Client: My target is LptB, the ATP-binding protein of the lipopolysaccharide export system: MASLSSPSSIARASEVPVLQARNVTLRFGGVTALADVGIEVRDNELLAIIGPNGAGKSSLMNVLSGFYQPQQGDVHYRAHDIKGRAVHEIARDGVVRTFQGTHLFSNMSVLDNILVGRYCKMRSSLAQAFLYFPWTQREETLHREAAEEIIDFLEIENIRHQPVGALGYGLRKRVDLGRALAMDPKVLLMDEPMAGMNTEEKEDLARFIIDVREAKRIPVVLVEHDMGVVMDLADRVAVLDFGRKIADGTPAQVQADPAVIQAYLGAAA

My starting design is a 68-residue minibinder: PSLSTEVLLLIAALYILRTEVIYAMFQVAMSDDEDSEEVYKELEEIYKEVKKLIEKAIKLHKKAKAKE

Predicted structure:
């Protein structure tokens, strides 16, 4: 039975994908960034999206996170259409994205940056705030406790009070992951989290990404350009080239796919 | 409502403002606009001021509560 031989992580996923983009076409003026792209993110899965520079990887990430609205196609979080919803509403529902490292609050502490993720979960309605206000002080304590648990998880206790701007690049990316975890993600979207890192920094961050996937059981979508990093992390790999998905399979299947090999050779030339 | 309750209402409004500033910062951070980095830096300064206001309001609430 083919379903019995499926990769175990895929076989244990729910029937409804966590995120799904179907027939997505995205244009900016005369430039087509994505052309009829379909992709699924499953429970208990790390999905890597790779491809040459300019292949549409970041555009697809922006569509999945609600930042870009495609002209054609739809995007679902579970069974719910999220096309046209505000980014902060999508994030509050559990579709959480890390930012590229230049958007941390450089003059604020590690703890304060992680707390930003907790504050994104708070209701913005004045009526709701006033109805529940007597418990707001207790809620602030709970937010600090949650942030401290994330700090312990990421092994950054010794720097919790340091300004983020004083940290090396690798630690800033770990803090960015911590801020995203503070938003209580049901799916975590990471856009080139290892870009610009040396080997030691990549290995460190990769360990924490694995810990998120395995210990916290959070599905992860990872955009990277380097296939080597992806092969040990991902359960599934989708490959984009010129705004189209040209492959979708296991790391081994993708690595051997002639169309994938050709796309990377063409880009290098 | 008591004085301490009025200060608590102010704190609730400041918490909501803090959240709205954070949402604006995320929106700007994802923008391709040429001015987005400058606007982001301005919003970071606004966030720091809101944080100071919250700290001040909490201290005021403690003073008002102690007099009750």
């Amino acid at each position: 039975m083919a379903s019995l031989s499926s990769p175990s992580s895929i076989a244990r996923a729910s029937e409804v994908p966590v995120l799904q983009a179907r027939n997505v076409t995205l244009r900016f003026g005369g430039v087509t960034a994505l052309a009829d792209v379909g992709i699924e993110v499953r429970d208990n899965e790390l999905l890597a999206i790779i491809g040459p520079n300019g292949a549409g990887k970041s555009s697809l990430m922006n569509v999945l996170s609600g930042f870009y609205q495609p002209q054609q196609g739809d995007v679902h979080y579970r069974a719910h259409d999220i096309k046209g919803r505000a980014v902060h509403e999508i994030a509050r529902d559990g579709v959480v994205r890390t930012f590229q490292g230049t958007h941390l609050f450089s003059n604020m502490s590690v703890l304060d940056n992680i707390l930003v993720g907790r504050y994104c979960k708070m209701r913005s309605s004045l009526a709701q705030a006033f109805l529940y206000f007597p418990w707001t002080q207790r809620e602030e304590t709970l937010h600090r406790e949650a942030a401290e648990e994330i700090i312990d998880f990421l092994e950054i206790e010794n720097i919790r009070h340091q300004p983020v701007g004083a940290l090396g690049y690798g630690l800033r990316k770990r803090v960015d992951l911590g801020r995203a975890l503070a938003m209580d993600p049901k799916v975590l979207l990471m856009d080139e989290p290892m870009a610009g890192m040396n080997t030691e920094e990549k290995e460190d961050l990769a360990r924490f990404i694995i810990d998120v996937r395995e210990a916290k059981r959070i599905p992860v979508v990872l955009v990277e350009h380097d296939m080597g990093v992806v092969m040990d992390l991902a359960d599934r790999v989708a490959v984009l080239d010129f705004g189209r998905k040209i492959a979708d399979g296991t790391p081994a299947q993708v690595q051997a796919d002639p169309a994938v090999i050709q796309a990377y050779l063409g880009a290098a030339a | 409502p008591s004085l301490s309750t009025e200060v608590l209402l102010l704190i609730a409004a400041l918490y909501i403002l803090r959240t709205e500033v954070i949402y604006a910062m995320f929106q700007v951070a994802m923008s391709d606009d040429e001015d987005s980095e400058e606007v982001y830096k301005e919003l970071e300064e606004i966030y720091k001021e809101v944080k100071k206001l919250i700290e001040k309001a909490i201290k005021l609430h403690k003073k008002a509560k102690a007099k009750e």

How does it sit on the target?

Consultant: The prediction finds no reliable placement for it. All the structures and binding effects we discuss come from computation, not measurement.

Client: What does E44P do, in the binder's second helix?

Consultant: Glu44 has no dependable contacts to begin with, and predicted affinity stays about level. The proline variant is also unplaced, so the starting design remains the current lead.

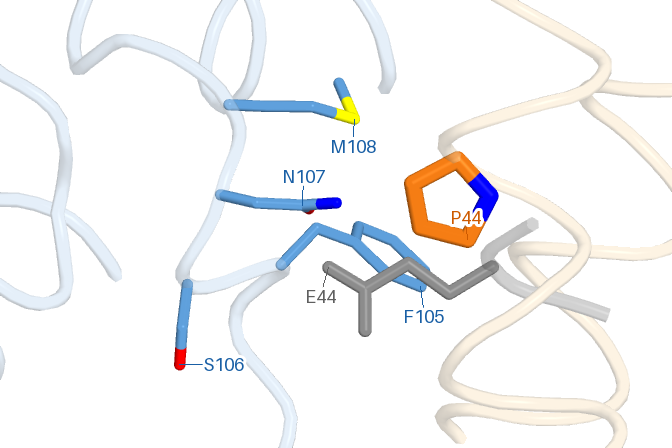
E44P near target Phe105 and Asn107, with the old side chain gray, the new one orange and target residues blue. Throughout, dashed lines are the polar contacts of just the one model drawn; only those that persist from model to model count as bonds in the text.

Client: And L8Y, in the first helix?

Consultant: Leu8 has no assignable partner either. The variant ranks about the same, still without a settled position, and is set aside.

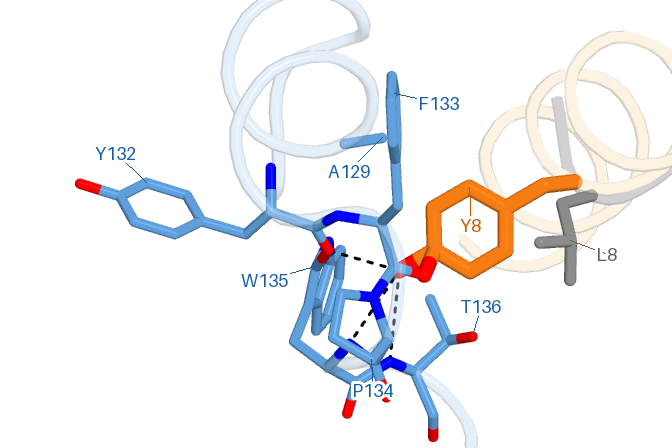
L8Y near target Tyr132, Phe133 and Trp135.

Client: What about L9F with F26M?

Consultant: Both are first-helix positions with no established contacts. Predicted affinity hardly moves and the placement stays uncertain, so neither mutation is kept.

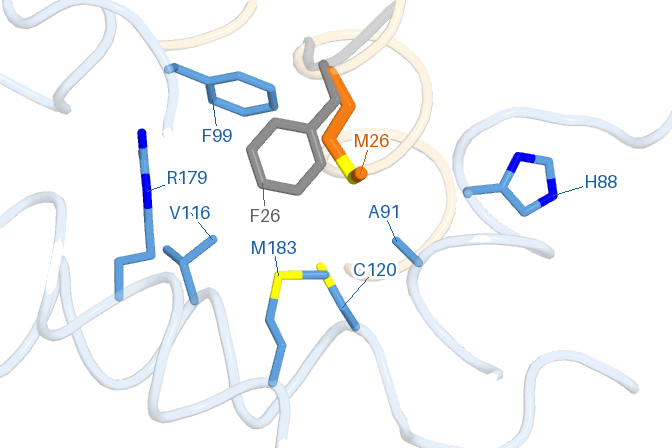
F26M near target Phe99, Val116 and Cys120.

Client: And I16A?

Consultant: Ile16, on the same helix, likewise has no clear partner. The ranking is essentially unchanged, with no definite docking, so isoleucine stays.

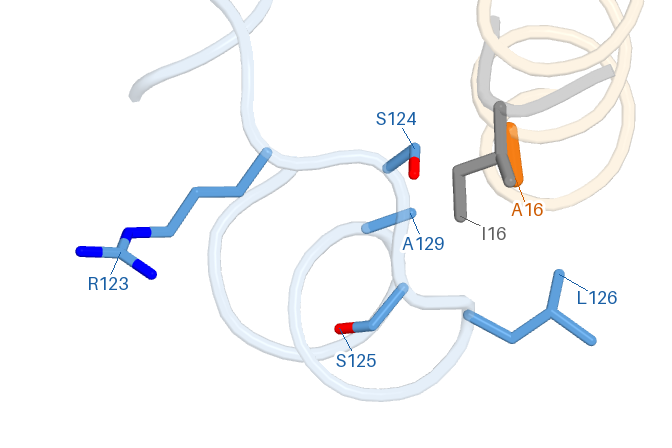
I16A near target Arg123, Leu126 and Ala129.

Client: How does F26A fare?

Consultant: Phe26 has no reliable contacts beforehand. Predicted affinity rises, making this the current lead. The binder now has a defined position, with Ala26 against target Tyr119. Since methionine, alongside L9F, brings no such gain, a small residue may be what lets the helix approach.

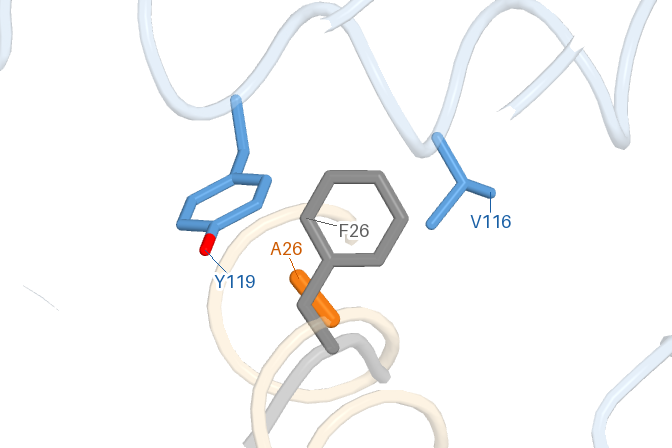
F26A by target Val116 and Tyr119, with the old binder laid onto the new pose.

Client: What does A29G do on that background?

Consultant: Ala29, late in the first helix, rests on target Phe105 and makes a backbone hydrogen bond to target His103. The variant ranks lower. Gly29 only grazes target Phe99 and Gln100; losing the methyl group probably costs packing and helix stability.

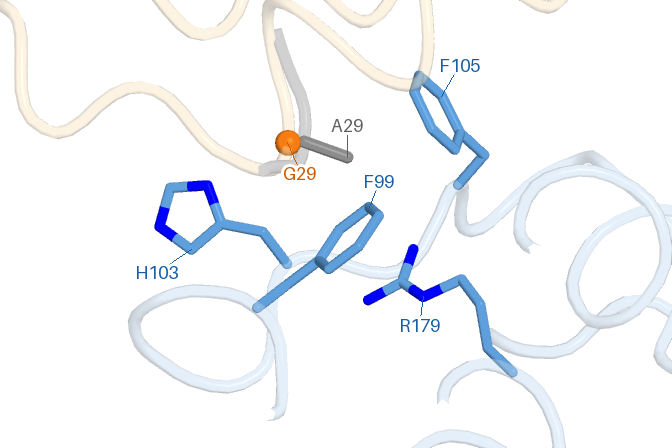
A29G near target Phe99, His103 and Phe105.

Client: And M25I with M30V?

Consultant: On the first helix, Met25 contacts target Phe105, Met108 and Val116, while Met30 contacts target Phe99, Tyr119, Arg179 and Met183. Predicted affinity falls, and the placement becomes uncertain. Shorter, branched side chains may lack methionine's reach, but either mutation could be responsible.

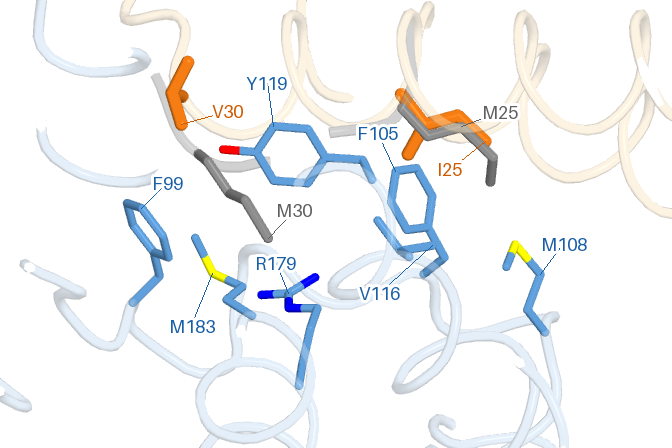
M25I and M30V, laid onto the earlier pose, near target Phe105, Val116 and Met183.

Client: What about E44M?

Consultant: Glu44 now lies against target Phe105, Asn107 and Met108, hydrogen bonding to Asn107 and to the backbone of Ser106 and Asn107. Predicted affinity falls sharply, and no reliable docking remains. Methionine cannot replace those bonds, and its greasy chain may suit this polar loop edge poorly.

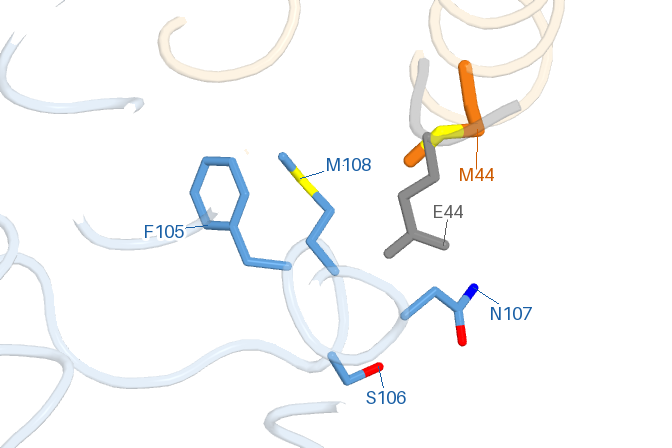
E44M beside target Phe105, Ser106, Asn107 and Met108.

Client: And D32F, in the binder's loop?

Consultant: Asp32 touches target Phe67. The mutation is expected to reduce affinity. The binder loses its defined position, perhaps because a rigid ring is hard to accommodate here.

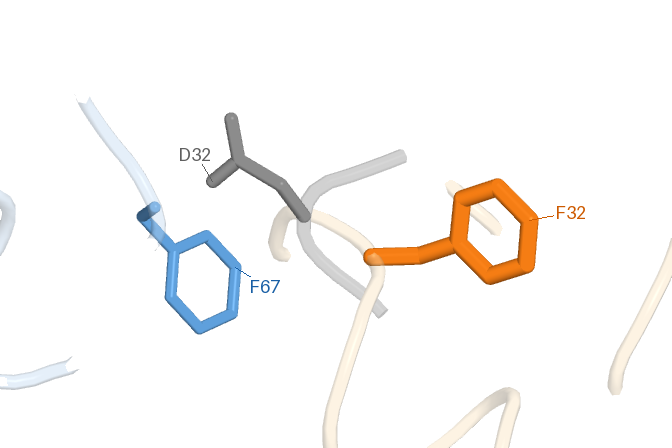
D32F beside target Phe67.

Client: What happens with E44T?

Consultant: This again replaces the glutamate bonded to target Ser106 and Asn107. Predicted affinity holds about steady, and the current lead stands. Thr44 touches target Asn107 and Met108 without the hydrogen bonds, so losing them cannot alone explain the methionine result. A small polar residue apparently fits too.

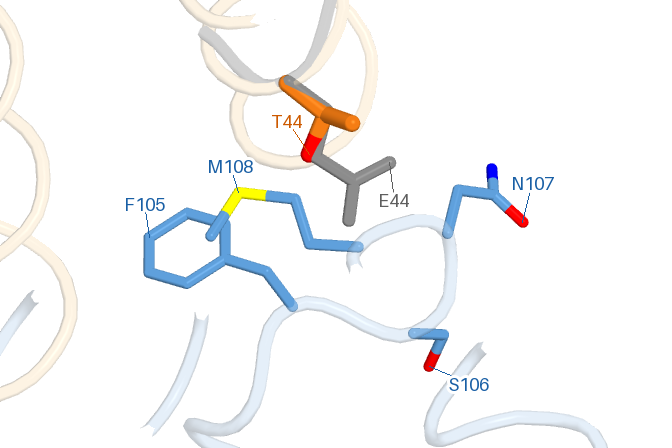
E44T beside target Asn107 and Met108.

Client: And E44Y?

Consultant: The same glutamate contacts with the target loop are at stake. This variant ranks far lower and has no dependable placement. Together with methionine, it suggests that large, more hydrophobic side chains fit badly here.

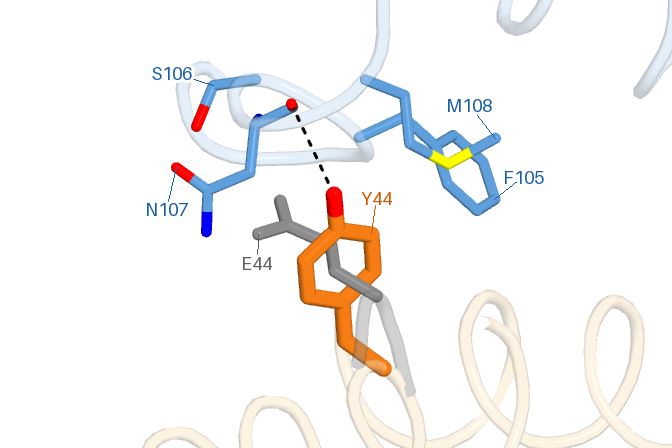
E44Y beside target Phe105, Ser106 and Asn107.

Client: What about M25I with A26G?

Consultant: Met25 sits against target Phe105, Met108 and Val116, and Ala26 against target Tyr119. Predicted affinity decreases, leaving the docking unresolved. M25I is common to two unfavorable trials but is never isolated, and glycine could also loosen the helix.

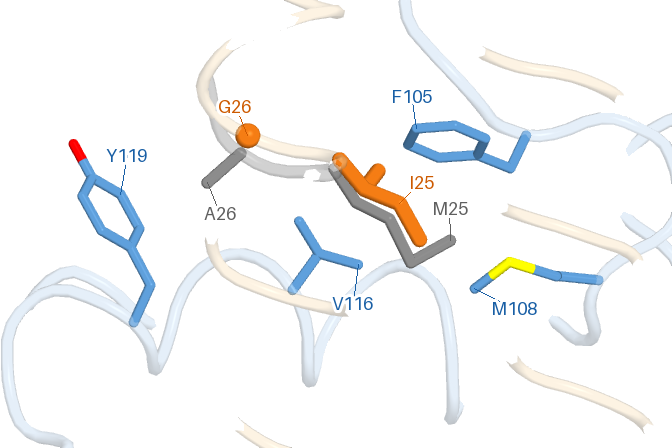
M25I and A26G, laid onto the earlier pose, near target Met108, Val116 and Tyr119.

Client: And S31F?

Consultant: Ser31, at the first helix's end, just brushes target His103. The ranking barely changes, so serine stays. Phe31 reaches target Phe67 and Val87, but binder Ala29 loses its bond to His103, which may cancel any gain.

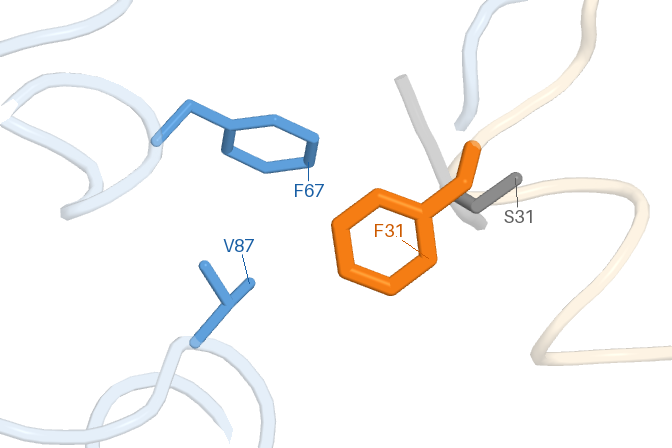
S31F near target Phe67 and Val87.

Client: How about A29V with K48L?

Consultant: Ala29 contacts target His103 and Phe105, while Lys48, on the second helix, hydrogen bonds to the backbone of target Asn107. Predicted affinity increases, and both mutations enter the current lead. The binder shifts: Val29 meets target Arg179 and Met183, and Leu48 skims Asn107. Binder Glu20 gains a salt bridge to target Arg123, and binder Ile16 reaches target Phe130. Binder Tyr15 leaves target Thr136 and Glu140 for Phe133, which binder Leu8 releases. The gain may come from this broad reseating, and neither mutation can be credited alone.

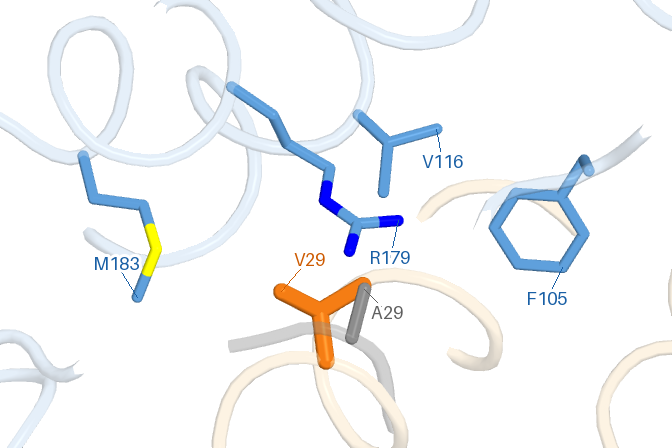
A29V near target Arg179 and Met183, with the old binder laid onto the new pose.

Client: What does I22L do?

Consultant: Ile22, in the first helix, leans on target Tyr119. The variant ranks higher and becomes the current lead. Leu22 keeps that partner, while binder Glu44 gains a bond to target Met108's backbone, and binder Tyr47 and Leu48 settle against target Asp112 and Asn107. Some contacts go, including one bond from Glu44 to Asn107. Leucine's shape and stronger helix preference may improve the overall seating.

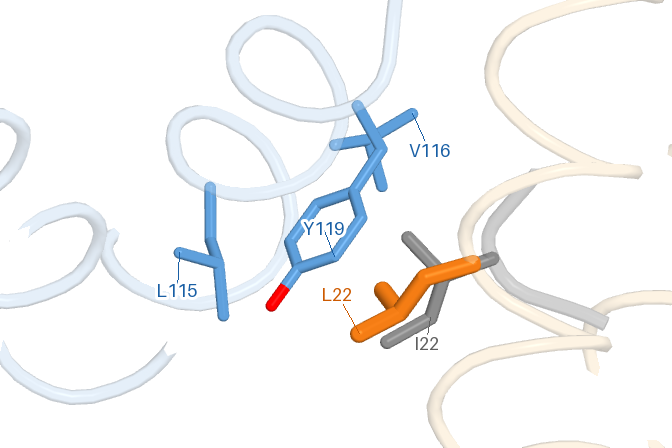
I22L near target Leu115, Val116 and Tyr119.

Client: And Q27R with D32L?

Consultant: Gln27, on the first helix, touches target His88. Asp32 now contacts target Phe99 and His103, hydrogen bonding to the latter. The pair is expected to enhance affinity and is carried forward. Arg27 hydrogen bonds to His88, although it lies near the similarly charged target Arg92. Leu32 rests against target Val87 and Arg97, and binder Leu22 adds target Val116. The new bond, the nonpolar packing or both could account for the gain.

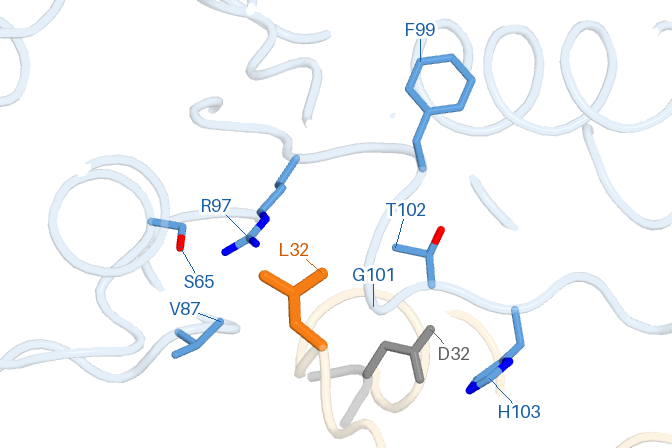
D32L near target Val87, Arg97, Phe99 and His103.

Client: What about Y40M?

Consultant: Tyr40, on the second helix, lies against target His103 and Phe105. Predicted affinity is about the same, so tyrosine is retained. Met40 keeps both partners and adds target Leu104, with some contacts reshuffled elsewhere. An aromatic ring seems unnecessary here.

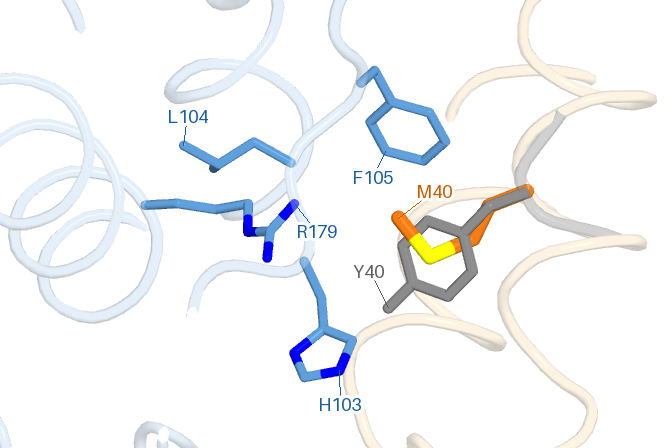
Y40M near target His103, Leu104 and Phe105.

Client: And A26N with Y40F?

Consultant: Ala26 nestles against target Tyr119 and Cys120, and Tyr40 against target His103 and Phe105. Predicted affinity falls. Asn26 adds hydrogen bonds to the backbone of target Val116 and Gly117, Phe40 adds target Leu104, and binder Met30 and Leu32 change some partners. Since position 40 tolerates methionine, I suspect the cost of burying a larger, polar asparagine, though this trial does not separate the two.

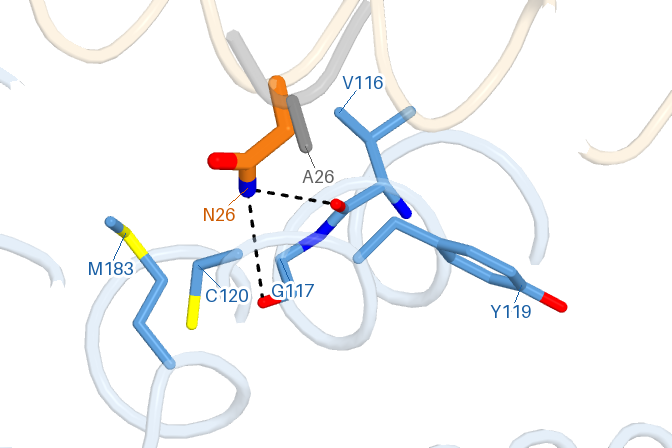
A26N near target Val116, Gly117, Tyr119 and Cys120.

Client: Which design ranks highest overall?

Consultant: The one carrying I22L, F26A, Q27R, A29V, D32L and K48L: PSLSTEVLLLIAALYILRTEVLYAMARVVMSLDEDSEEVYKELEEIYLEVKKLIEKAIKLHKKAKAKE

It ranks far higher than the start, and its interface is predicted with confidence.

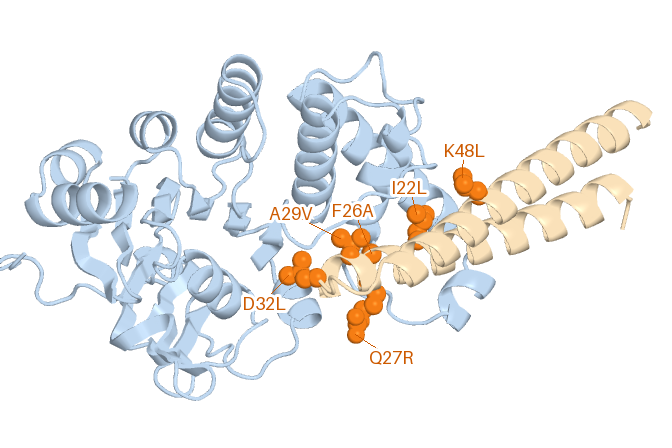
The final complex, with the target pale blue, the binder pale orange and side chains that differ from the start as orange spheres.

Client: So what does this target want from a binder?

Consultant: The predictions favor a largely nonpolar face on the first helix. Binder Leu22, Met25 and a small Ala26 cover the patch around target Val116 and Tyr119, while binder Val29, Met30 and the loop's Leu32 extend the packing toward target Arg179, His88 and Val87. Farther back along the helix, Ala12, Tyr15 and Ile16 meet target Phe133.

Charged residues border this face: binder Arg18, Glu20 and Lys51 pair with target Glu140, Arg123 and Asp112, respectively, though no trial tests them, and binder Arg27 bonds to target His88. On the second helix, the predictions favor tyrosine or methionine at 40, and glutamate at 44 against the backbone of target Ser106 to Met108, with threonine tolerated in an earlier pose.

They argue against methionine or tyrosine at binder position 44, phenylalanine at 26 or 32, and glycine at 29. Less certainly, because these come only in pairs, they also disfavor isoleucine at 25, valine at 30, and glycine or asparagine at 26.